# An antibody Fv against XapR

The target was the DNA-binding transcriptional activator XapR from Escherichia coli.

Target sequence: MPGSGEWRQNHRTGFTSLRLHESAFLVAMPEEHHLSSFSTVPLEALRDEYFVTMPPVYTDWDFLQRVCQQVGFSPVVIREVNEPQTVLAMVSMGIGITLIADSYAQMNWPGVIFRPLKQRIPADLYCL

Starting Fv, numbered sequentially along each chain: VH: QVQLQESGPGLVAPSQSLSITCTVSGFSLEYYGVNWVRQPPGKGLEWLGMIKHDGSTSYNSALKSRLSISKDNSKSQVFLKMNSLHTDDTARYYCARNASMRFGYWGQGTTLTVSS VL: DIVLTQSPASLSASVGETVTITCRASGNIKRNLAWYQQKQGKSPQLLVYYASRLADGVPSRFSGSGSGTQYSLKINSLQPDDFGSYYCQHVPKNSSTFGGGTKLEIK

Backbone model:
């Protein structure tokens, strides 16, 4: 987003936007997943993955699907579960992967590895 | 559609070197690794090694001194080299895509015969 | 280093029977185990990964199970097309190993 131009005019006037905290989606995957070898995961590398997802109250999946479509794929969702801890339990079991807000990476979740995406996807509306 | 195809010399004399090429399509070597697997006639599958997206390699410890795997991302090709061939290296050689803790896509394989 | 032991090494069965093939790991592989079918003269084809997840297009009469060091592939209601060899595989991110294989023959 730097380069849109509307943020660049005469910043000496003091109209700097307040972006003090931003959260982003991470990819959560099983510990031995091949994508864990990336330090940042390109979004297009997820094209052949199976996804476990949550209801809209936790994750705007329609938004995430549109973002994936912009890099050329439609994610395959094999399961929707009711709660974030259930989705991470399924990820640890190797059922699939998920996209989840970075606040969940602060918890100790055995068998799950979190990685940032190369394309930053904002998750501010979906943080606790 | 994901495809892999091996090509190699077919017949090689003992003590020579093997060079096999895996040509891939339908996916990028920038995102996926490739494994090499062989199968001697009438015997099981033996993993030889792999090359990851970042170019790092891993090898079967029993064969490591004789193996080299490399790739050219722009040509969509992965290369297996094996030195100091023995008749016991006679096998069908496969390449397979590494993704999501499985080998979901395999080439048809190419047969190598090591014979004096 | 993980060693996979498949049993039995060979098995004869009739069309319509149910068979189970086992794979024992020398240590805990945390369900990171795949199963392949190989018909004579063909490349291996993925059946199951992560112990129990069926690959796309694989008939539901195939099922995988297990945890820790003990894993199984079950084939219900054998069809003529199911005869061939079966391999288990452990797939850590920097290596791989195969079991010795199980040959399934028509009785």
């Amino acid at each position: 987003m730097p380069g849109s131009g509307e943020w660049r005019q005469n910043h000496r006037t003091g109209f700097t936007s307040l972006r003090l905290h931003e959260s982003a989606f991470l990819v959560a995957m099983p510990e031995e997943h091949h994508l864990s070898s990336f330090s940042t995961v390109p979004l297009e590398a997820l094209r052949d993955e199976y996804f476990v997802t949550m209801p809209p109250v936790y994750t705007d999946w329609d938004f995430l699907q549109r973002v994936c479509q912009q890099v050329g794929f439609s994610p395959v969702v094999i399961r929707e579960v009711n709660e974030p801890q259930t989705v991470l339990a399924m990820v640890s079991m190797g059922i699939g992967i998920t996209l989840i807000a970075d606040s969940y990476a602060q918890m100790n979740w055995p068998g799950v590895i979190f990685r940032p995406l190369k394309q930053r996807i904002p998750a501010d509306l979906y943080c606790l | 559609q994901v495809q892999l195809q091996e090509s190699g010399p077919g017949l090689v004399a003992p003590s020579q070197s093997l060079s096999i090429t895996c040509t891939v399509s339908g996916f990028s070597l920038e995102y996926y690794g490739v494994n090499w697997v062989r199968q001697p006639p009438g015997k099981g599958l033996e993993w030889l090694g792999m090359i990851k997206h970042d170019g790092s390699t891993s090898y079967n410890s029993a064969l490591k001194s004789r193996l080299s795997i490399s790739k050219d991302n722009s040509k969509s090709q992965v290369f297996l080299k094996m030195n100091s061939l023995h008749t016991d290296d006679t096998a069908r050689y496969y390449c397979a895509r590494n993704a999501s803790m499985r080998f979901g896509y395999w080439g048809q394989g190419t047969t190598l015969t090591v014979s004096s | 280093d993980i060693v996979l032991t498949q049993s039995p090494a060979s098995l004869s069965a009739s069309v319509g029977e149910t068979v189970t093939i086992t794979c024992r790991a020398s240590g805990n592989i945390k369900r990171n185990l795949a199963w392949y079918q190989q018909k004579q003269g063909k490349s291996p084809q993925l059946l199951v990964y992560y112990a129990s997840r069926l690959a796309d297009g694989v008939p539901s009469r195939f099922s995988g199970s297990g945890s820790g060091t003990q894993y199984s592939l079950k084939i219900n209601s054998l069809q003529p097309d199911d005869f061939g060899s079966y391999y288990c595989q452990h797939v850590p991110k920097n290596s791989s190993t195969f079991g010795g294989g199980t040959k399934l023959e028509i009785k």

All structures and binding effects described here were predicted by computer, not measured in a laboratory.

## CDR-L2 and the heavy-chain contacts at target Asp48

The light Arg53→Tyr variant was predicted to bind worse than the starting design. In CDR-L2, the arginine had only grazed target Tyr50 and Ile78, whereas the tyrosine hydrogen-bonded to target Arg79 and rested against Met90 and Ile95. Elsewhere, however, the hydrogen bonds from heavy Tyr32 to target Asp48 and from heavy Ser100 to target Glu49 disappeared. Fitting the ring may have shifted the Fv at the heavy chain's expense.

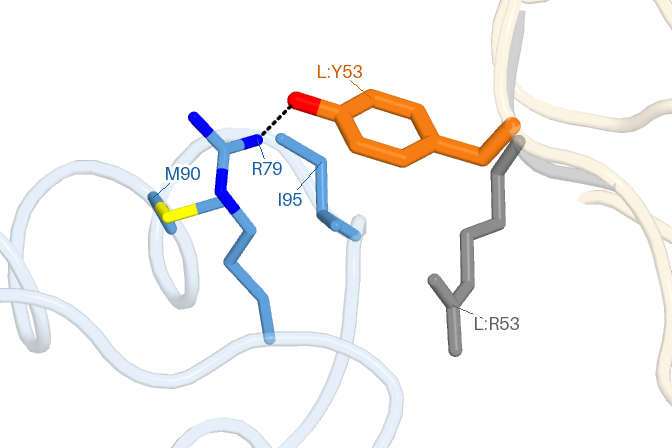
Light Arg53→Tyr, with the old binder laid onto the new pose, shows the old side chain in gray, the new one in orange, and target Arg79, Met90 and Ile95 in blue. In every panel, a dashed line is a polar contact in that particular model; only those that persist from model to model count as bonds in the text.

Applied together, heavy Tyr32→Phe, Val34→Ile and Asn98→Pro and light Pro92→Gly were predicted to be detrimental to binding. Heavy Tyr32, in CDR-H1, had lain against target His34 and hydrogen-bonded to Asp48. Phenylalanine, lacking the hydroxyl, settled against target Ala45 and Arg47 instead. Heavy position 98 still only brushed target His34, and neither heavy Ile34 nor light Gly92 made steady contact. Light Lys93 also lost its backbone hydrogen bond to target Glu32. No single substitution could be blamed.

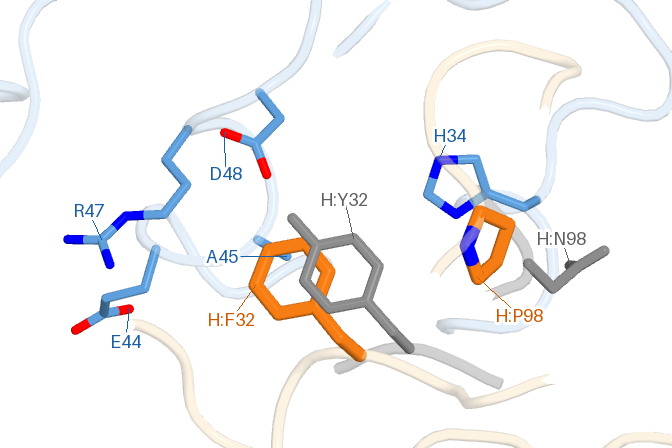
Heavy Tyr32→Phe and Asn98→Pro are shown with target His34, Glu44, Ala45, Arg47 and Asp48.

With heavy Arg97→His in place, the modelled binder fell far short of the running best, still the starting design. The CDR-H3 arginine had formed a salt bridge with target Asp48, which the shorter, mostly uncharged histidine would struggle to replace. That explanation rested on chemistry alone, since the variant could not be placed reliably on the target.

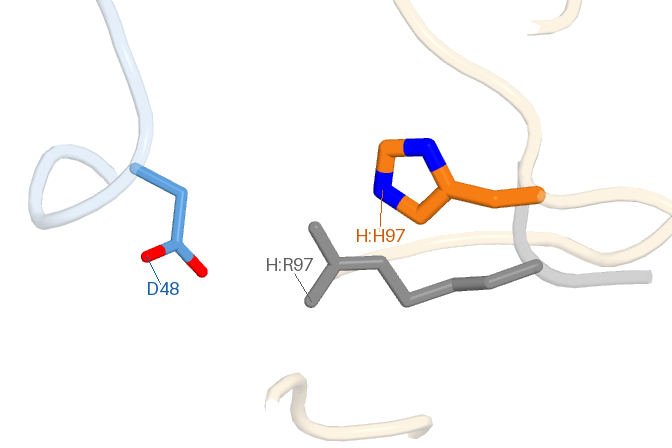
Heavy Arg97→His is shown with target Asp48.

The computed effect of heavy Tyr32→Leu on binding was strongly negative. Again, no dependable binding arrangement emerged. Leucine offers neither a flat ring to lay against target His34 nor a hydroxyl for Asp48, which suggested that hydrophobic bulk alone was not enough here.

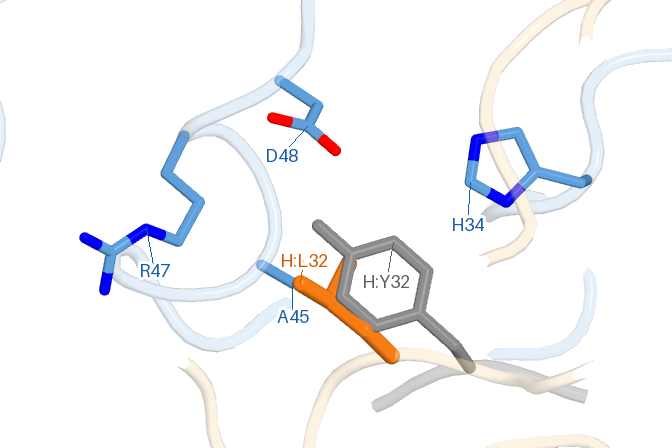
Heavy Tyr32→Leu is shown with target His34, Ala45, Arg47 and Asp48.

With light Arg53→Asn, the binder was expected to bind much more tightly. In place of arginine's glancing contacts, asparagine hydrogen-bonded to the backbone of target Met93 and Gly94 and nestled against Ile95. Its short, neutral amide seemed to fit this stretch of backbone better than either arginine or tyrosine. Although heavy His53 lost its hydrogen bond to target Ser37, the variant became the running best.

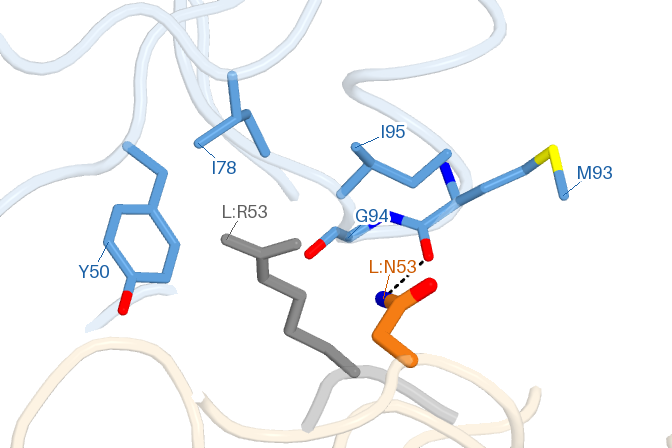
Light Arg53→Asn is shown with target Tyr50, Ile78, Met93, Gly94 and Ile95.

## The loops facing target Glu31 to Ser37

The heavy Asn98→Pro variant suffered a large loss of predicted affinity. Proline pressed against target His34, which the asparagine had scarcely reached, but nearby heavy Ser100 lost its backbone hydrogen bond to that same histidine. Light Asp56 also let go of target Tyr50. Proline restricts the backbone and removes its NH group, so it may have held CDR-H3 in a less suitable shape.

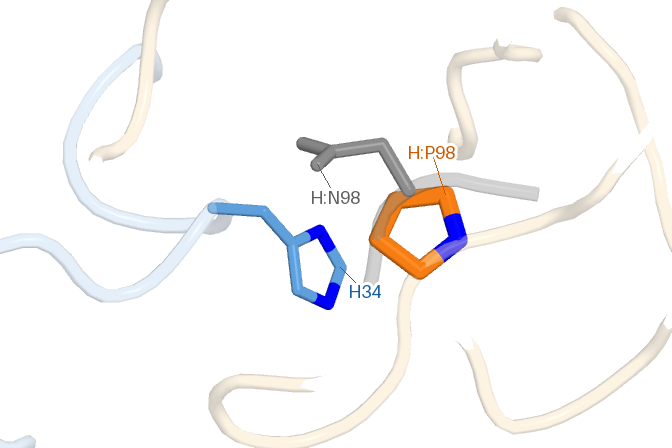
Heavy Asn98→Pro is shown with target His34.

For the heavy Lys52→His variant, predicted binding was about the same as for the running best. The CDR-H2 lysine had only skimmed target Ser37, and histidine made no lasting contact, so little seemed to be at stake. Neighbouring heavy His53 regained its hydrogen bond to target Ser37 without clear benefit, and the substitution was not kept.

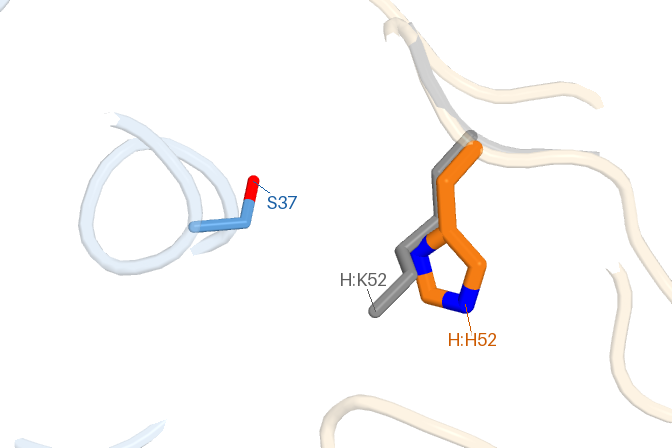
Heavy Lys52→His is shown with target Ser37.

Applied to the running best, light Asn32→Thr was predicted to be beneficial for binding. In CDR-L1, threonine turned a marginal contact with target Glu32 into steady packing, and light Lys30 gained a salt bridge with target Glu31. The compact, branched side chain may have seated the loop better against this acidic patch. The substitution was carried forward.

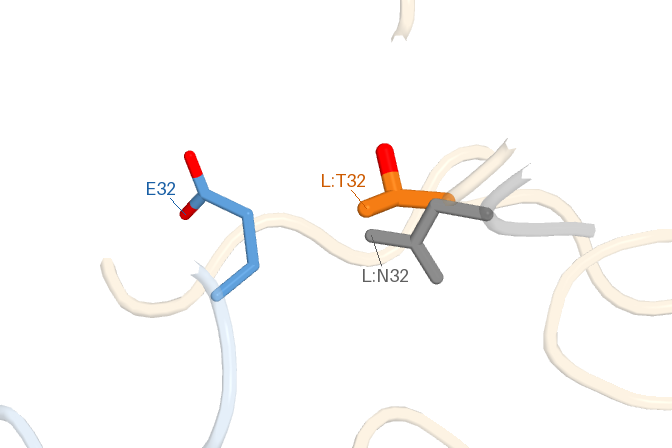
Light Asn32→Thr is shown with target Glu32.

## Across the heavy and light loops

With heavy Tyr32→His and Met101→Arg and light Thr32→Asn and Asp56→Trp in place, the binder was predicted to underperform the running best by a wide margin. Heavy Met101 had packed against target Pro30, Glu32 and His33, while arginine made only faint contacts despite the acidic residues nearby. The reversion at light position 32 gave up target Glu32, and heavy Ser100 lost its hydrogen bonds to target His33 and Glu49. Heavy His32 did hydrogen-bond to target His34, and light Trp56 lay against target Tyr50 and Val76, but these gains apparently could not compensate. The share of each substitution remained unknown.

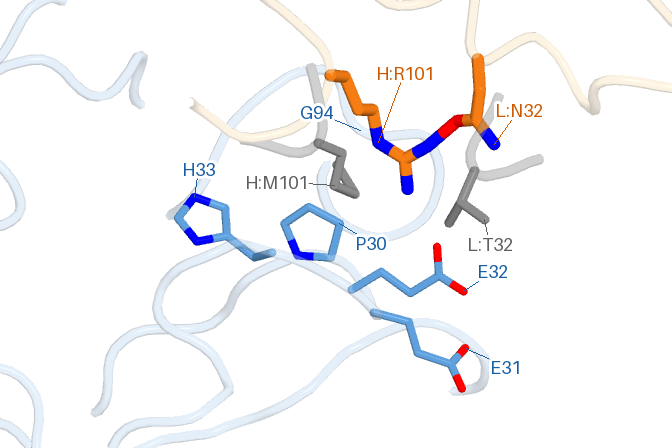
Heavy Met101→Arg and light Thr32→Asn are shown with target Pro30, Glu31, Glu32, His33 and Gly94.

The combined effect of heavy Val34→Ile, Lys52→Asn and Gly104→Ala and light Arg31→Lys on predicted binding was positive. The contacts did not explain why. Heavy positions 34 and 104 had no steady contact before or after, and heavy position 52 still just grazed target Ser37. Light Lys31 gave up the arginine's hydrogen bond to the backbone of target Ser92, and heavy Ser100 lost its packing against target His33. Better internal support for the loops was one possibility. All four substitutions entered the running best, with none individually credited.

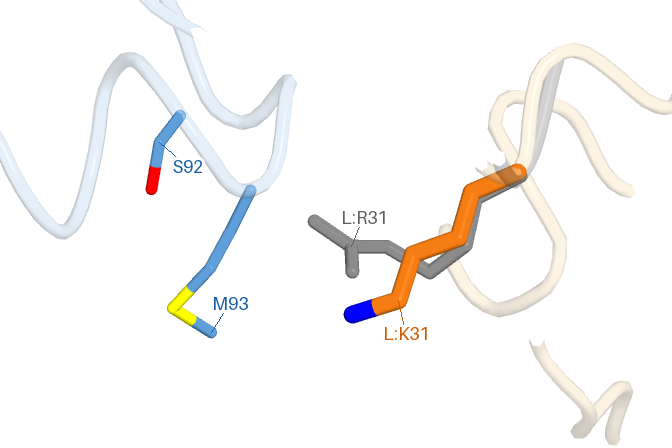
Light Arg31→Lys is shown with target Ser92 and Met93.

With heavy Tyr31→Pro, Tyr32→Arg and Ser100→Pro and light Asn53→Phe, the binder was expected to bind far less tightly. No trustworthy model of the complex resulted, but every replaced residue had been in contact. Heavy Tyr31 had covered target Pro42, Glu44 and Ala45, and heavy Tyr32 had leaned on target His34. Heavy Ser100 had hydrogen-bonded to target His33, His34 and Glu49, and light Asn53 to target Met93 and Gly94. Together, the substitutions probably removed too much of the interface.

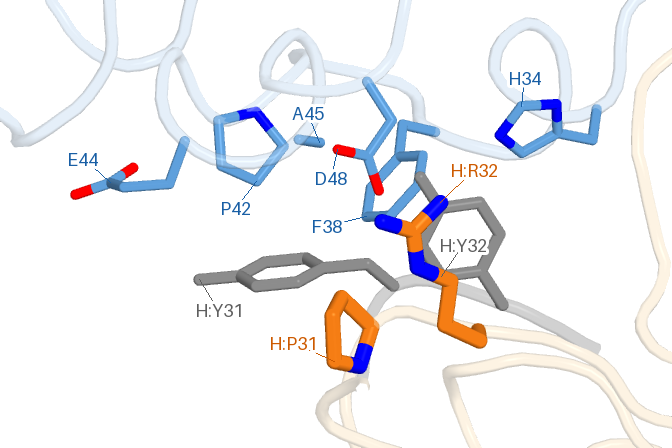
Heavy Tyr31→Pro and Tyr32→Arg, with the variant laid onto the earlier design's pose, are shown with target His34, Phe38, Pro42, Glu44, Ala45 and Asp48.

Made from the updated running best, the heavy Asn98→Pro variant again lost predicted affinity. Proline once more packed closer to target His34, and heavy Ser100 once more lost its backbone hydrogen bond there, this time along with its bond to target His33. New CDR-H1 contacts with target Ala45 and Arg47 did not rescue it. The repetition supported the inference that proline disturbed CDR-H3.

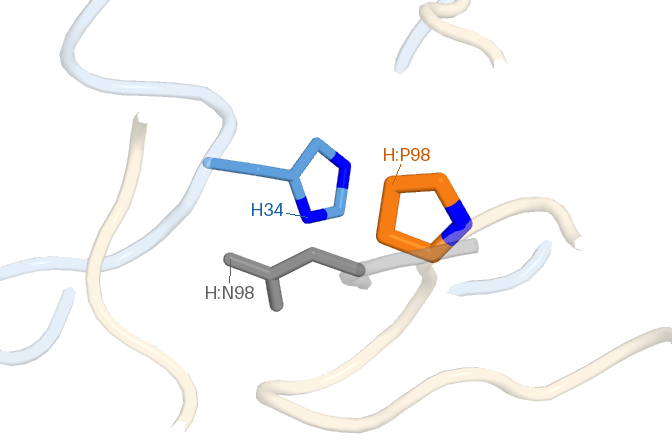
Heavy Asn98→Pro is shown beside target His34.

## CDR-L2, CDR-L3 and the tip of CDR-H3

For the light Tyr50→Trp variant, the modelled interface bound worse. Both rings lay against target Met93 and Gly94, but the hydrogen bond moved from the backbone of target Ser92 to that of Met93. With no other contact changing, tyrosine's smaller ring and terminal hydroxyl presumably offered the better geometry.

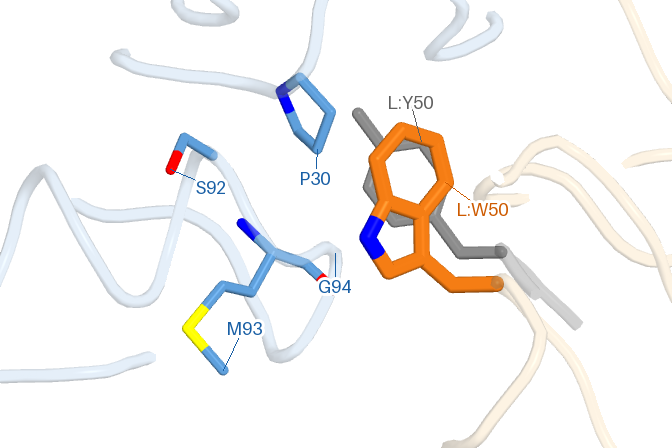
Light Tyr50→Trp is shown with target Pro30, Ser92, Met93 and Gly94.

Heavy Ser100→Thr was predicted to be highly detrimental to binding. Threonine kept the hydrogen bond to target His33 and packed against His33 and His34, but lost serine's bond to target Glu49 and its backbone bond to His34. Heavy Tyr32 also came away from target His34. The extra methyl group probably crowded a site that suited serine closely, showing how costly a conservative substitution can be.

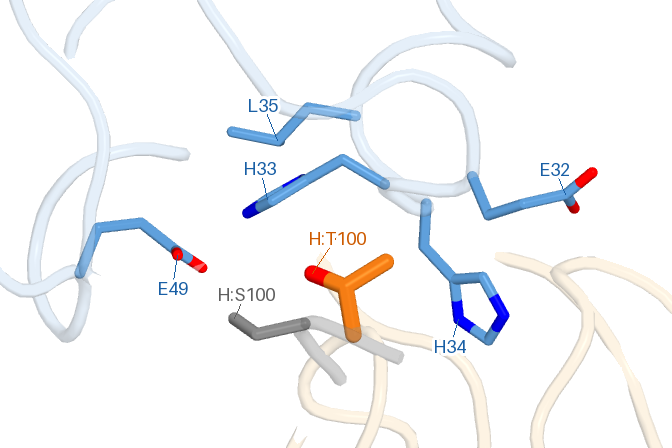
Heavy Ser100→Thr is shown with target Glu32, His33, His34, Leu35 and Glu49.

The light Asn94→Ser variant kept roughly the same predicted affinity. Neither side chain at this CDR-L3 position touched the target consistently, which likely explained why exchanging small polar residues mattered so little. The running best stayed as it was.

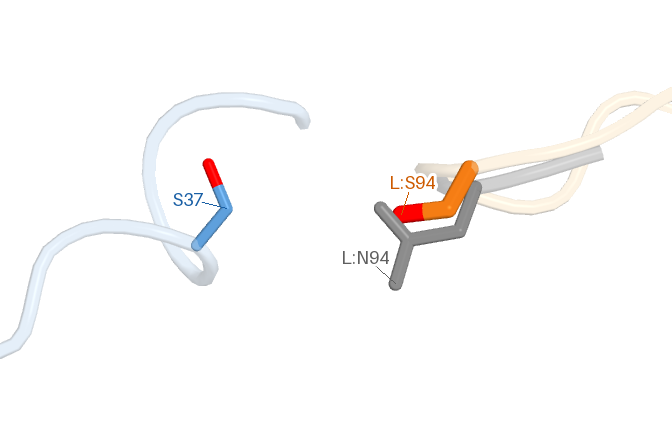
Light Asn94→Ser is shown with target Ser37.

The computed effect of light Asn53→Asp on binding was negative. The hydrogen bonds to the backbone of target Met93 and Gly94 vanished, leaving only slight contact with those residues and Ile95. Aspartate is about the size of asparagine but is negatively charged and lacks its amide NH2. The result suggested that this position needed a hydrogen-bond donor for the target's backbone carbonyls as well as a short side chain.

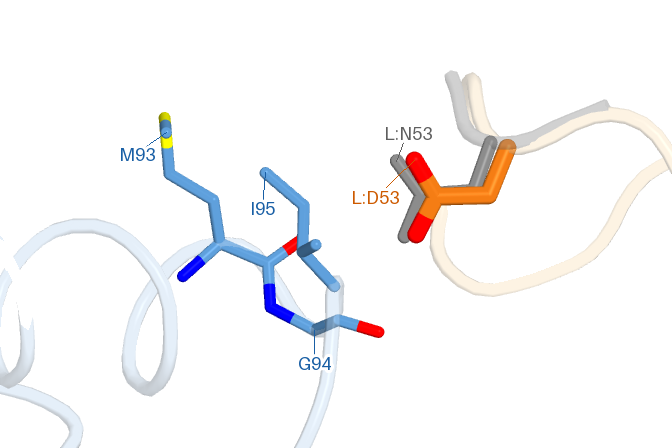
Light Asn53→Asp is shown with target Met93, Gly94 and Ile95.

## The whole interface

The best design overall carried heavy Val34→Ile, Lys52→Asn and Gly104→Ala, with light Arg31→Lys, Asn32→Thr and Arg53→Asn. It was predicted to bind far better than the starting Fv, and its interface was modelled with confidence.

Final sequence: VH: QVQLQESGPGLVAPSQSLSITCTVSGFSLEYYGINWVRQPPGKGLEWLGMINHDGSTSYNSALKSRLSISKDNSKSQVFLKMNSLHTDDTARYYCARNASMRFAYWGQGTTLTVSS VL: DIVLTQSPASLSASVGETVTITCRASGNIKKTLAWYQQKQGKSPQLLVYYASNLADGVPSRFSGSGSGTQYSLKINSLQPDDFGSYYCQHVPKNSSTFGGGTKLEIK

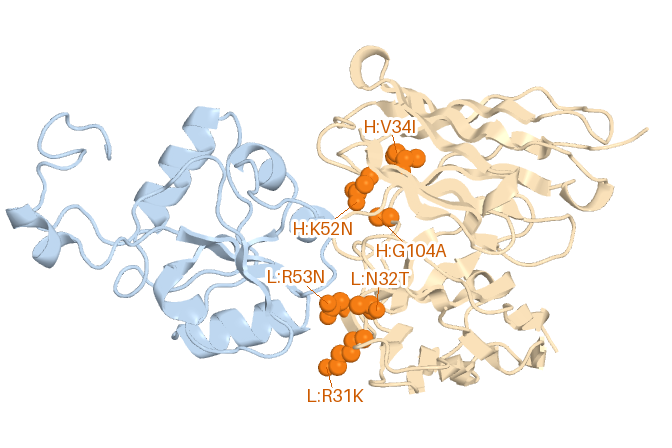
The final complex is shown with the target in pale blue, the binder in pale orange, and side chains that differ from the start as orange spheres.

In the light chain, the predictions favored side chains able to hydrogen-bond to the target backbone from Ser92 to Gly94: tyrosine at position 50 and, above all, a short, neutral amide at position 53. At target Glu31 and Glu32, they favored a compact threonine at light position 32, with light Lys30 supplying a positive charge.

In the heavy chain, they favored a small serine at position 100 for target His33, His34 and Glu49, and tyrosine at position 32 against target His34. Heavy Tyr31 and Met101 supplied aromatic and hydrophobic packing, although neither was changed alone. Arginine was strongly preferred to histidine at heavy position 97, even though its initial salt bridge was not among the final contacts.

The predictions disfavored proline at heavy position 98, leucine at heavy 32, threonine at heavy 100, tryptophan at light 50, and charged or aromatic side chains at light 53. Added packing repeatedly failed to improve predicted binding when it came at the cost of the hydrogen bonds made by heavy Ser100.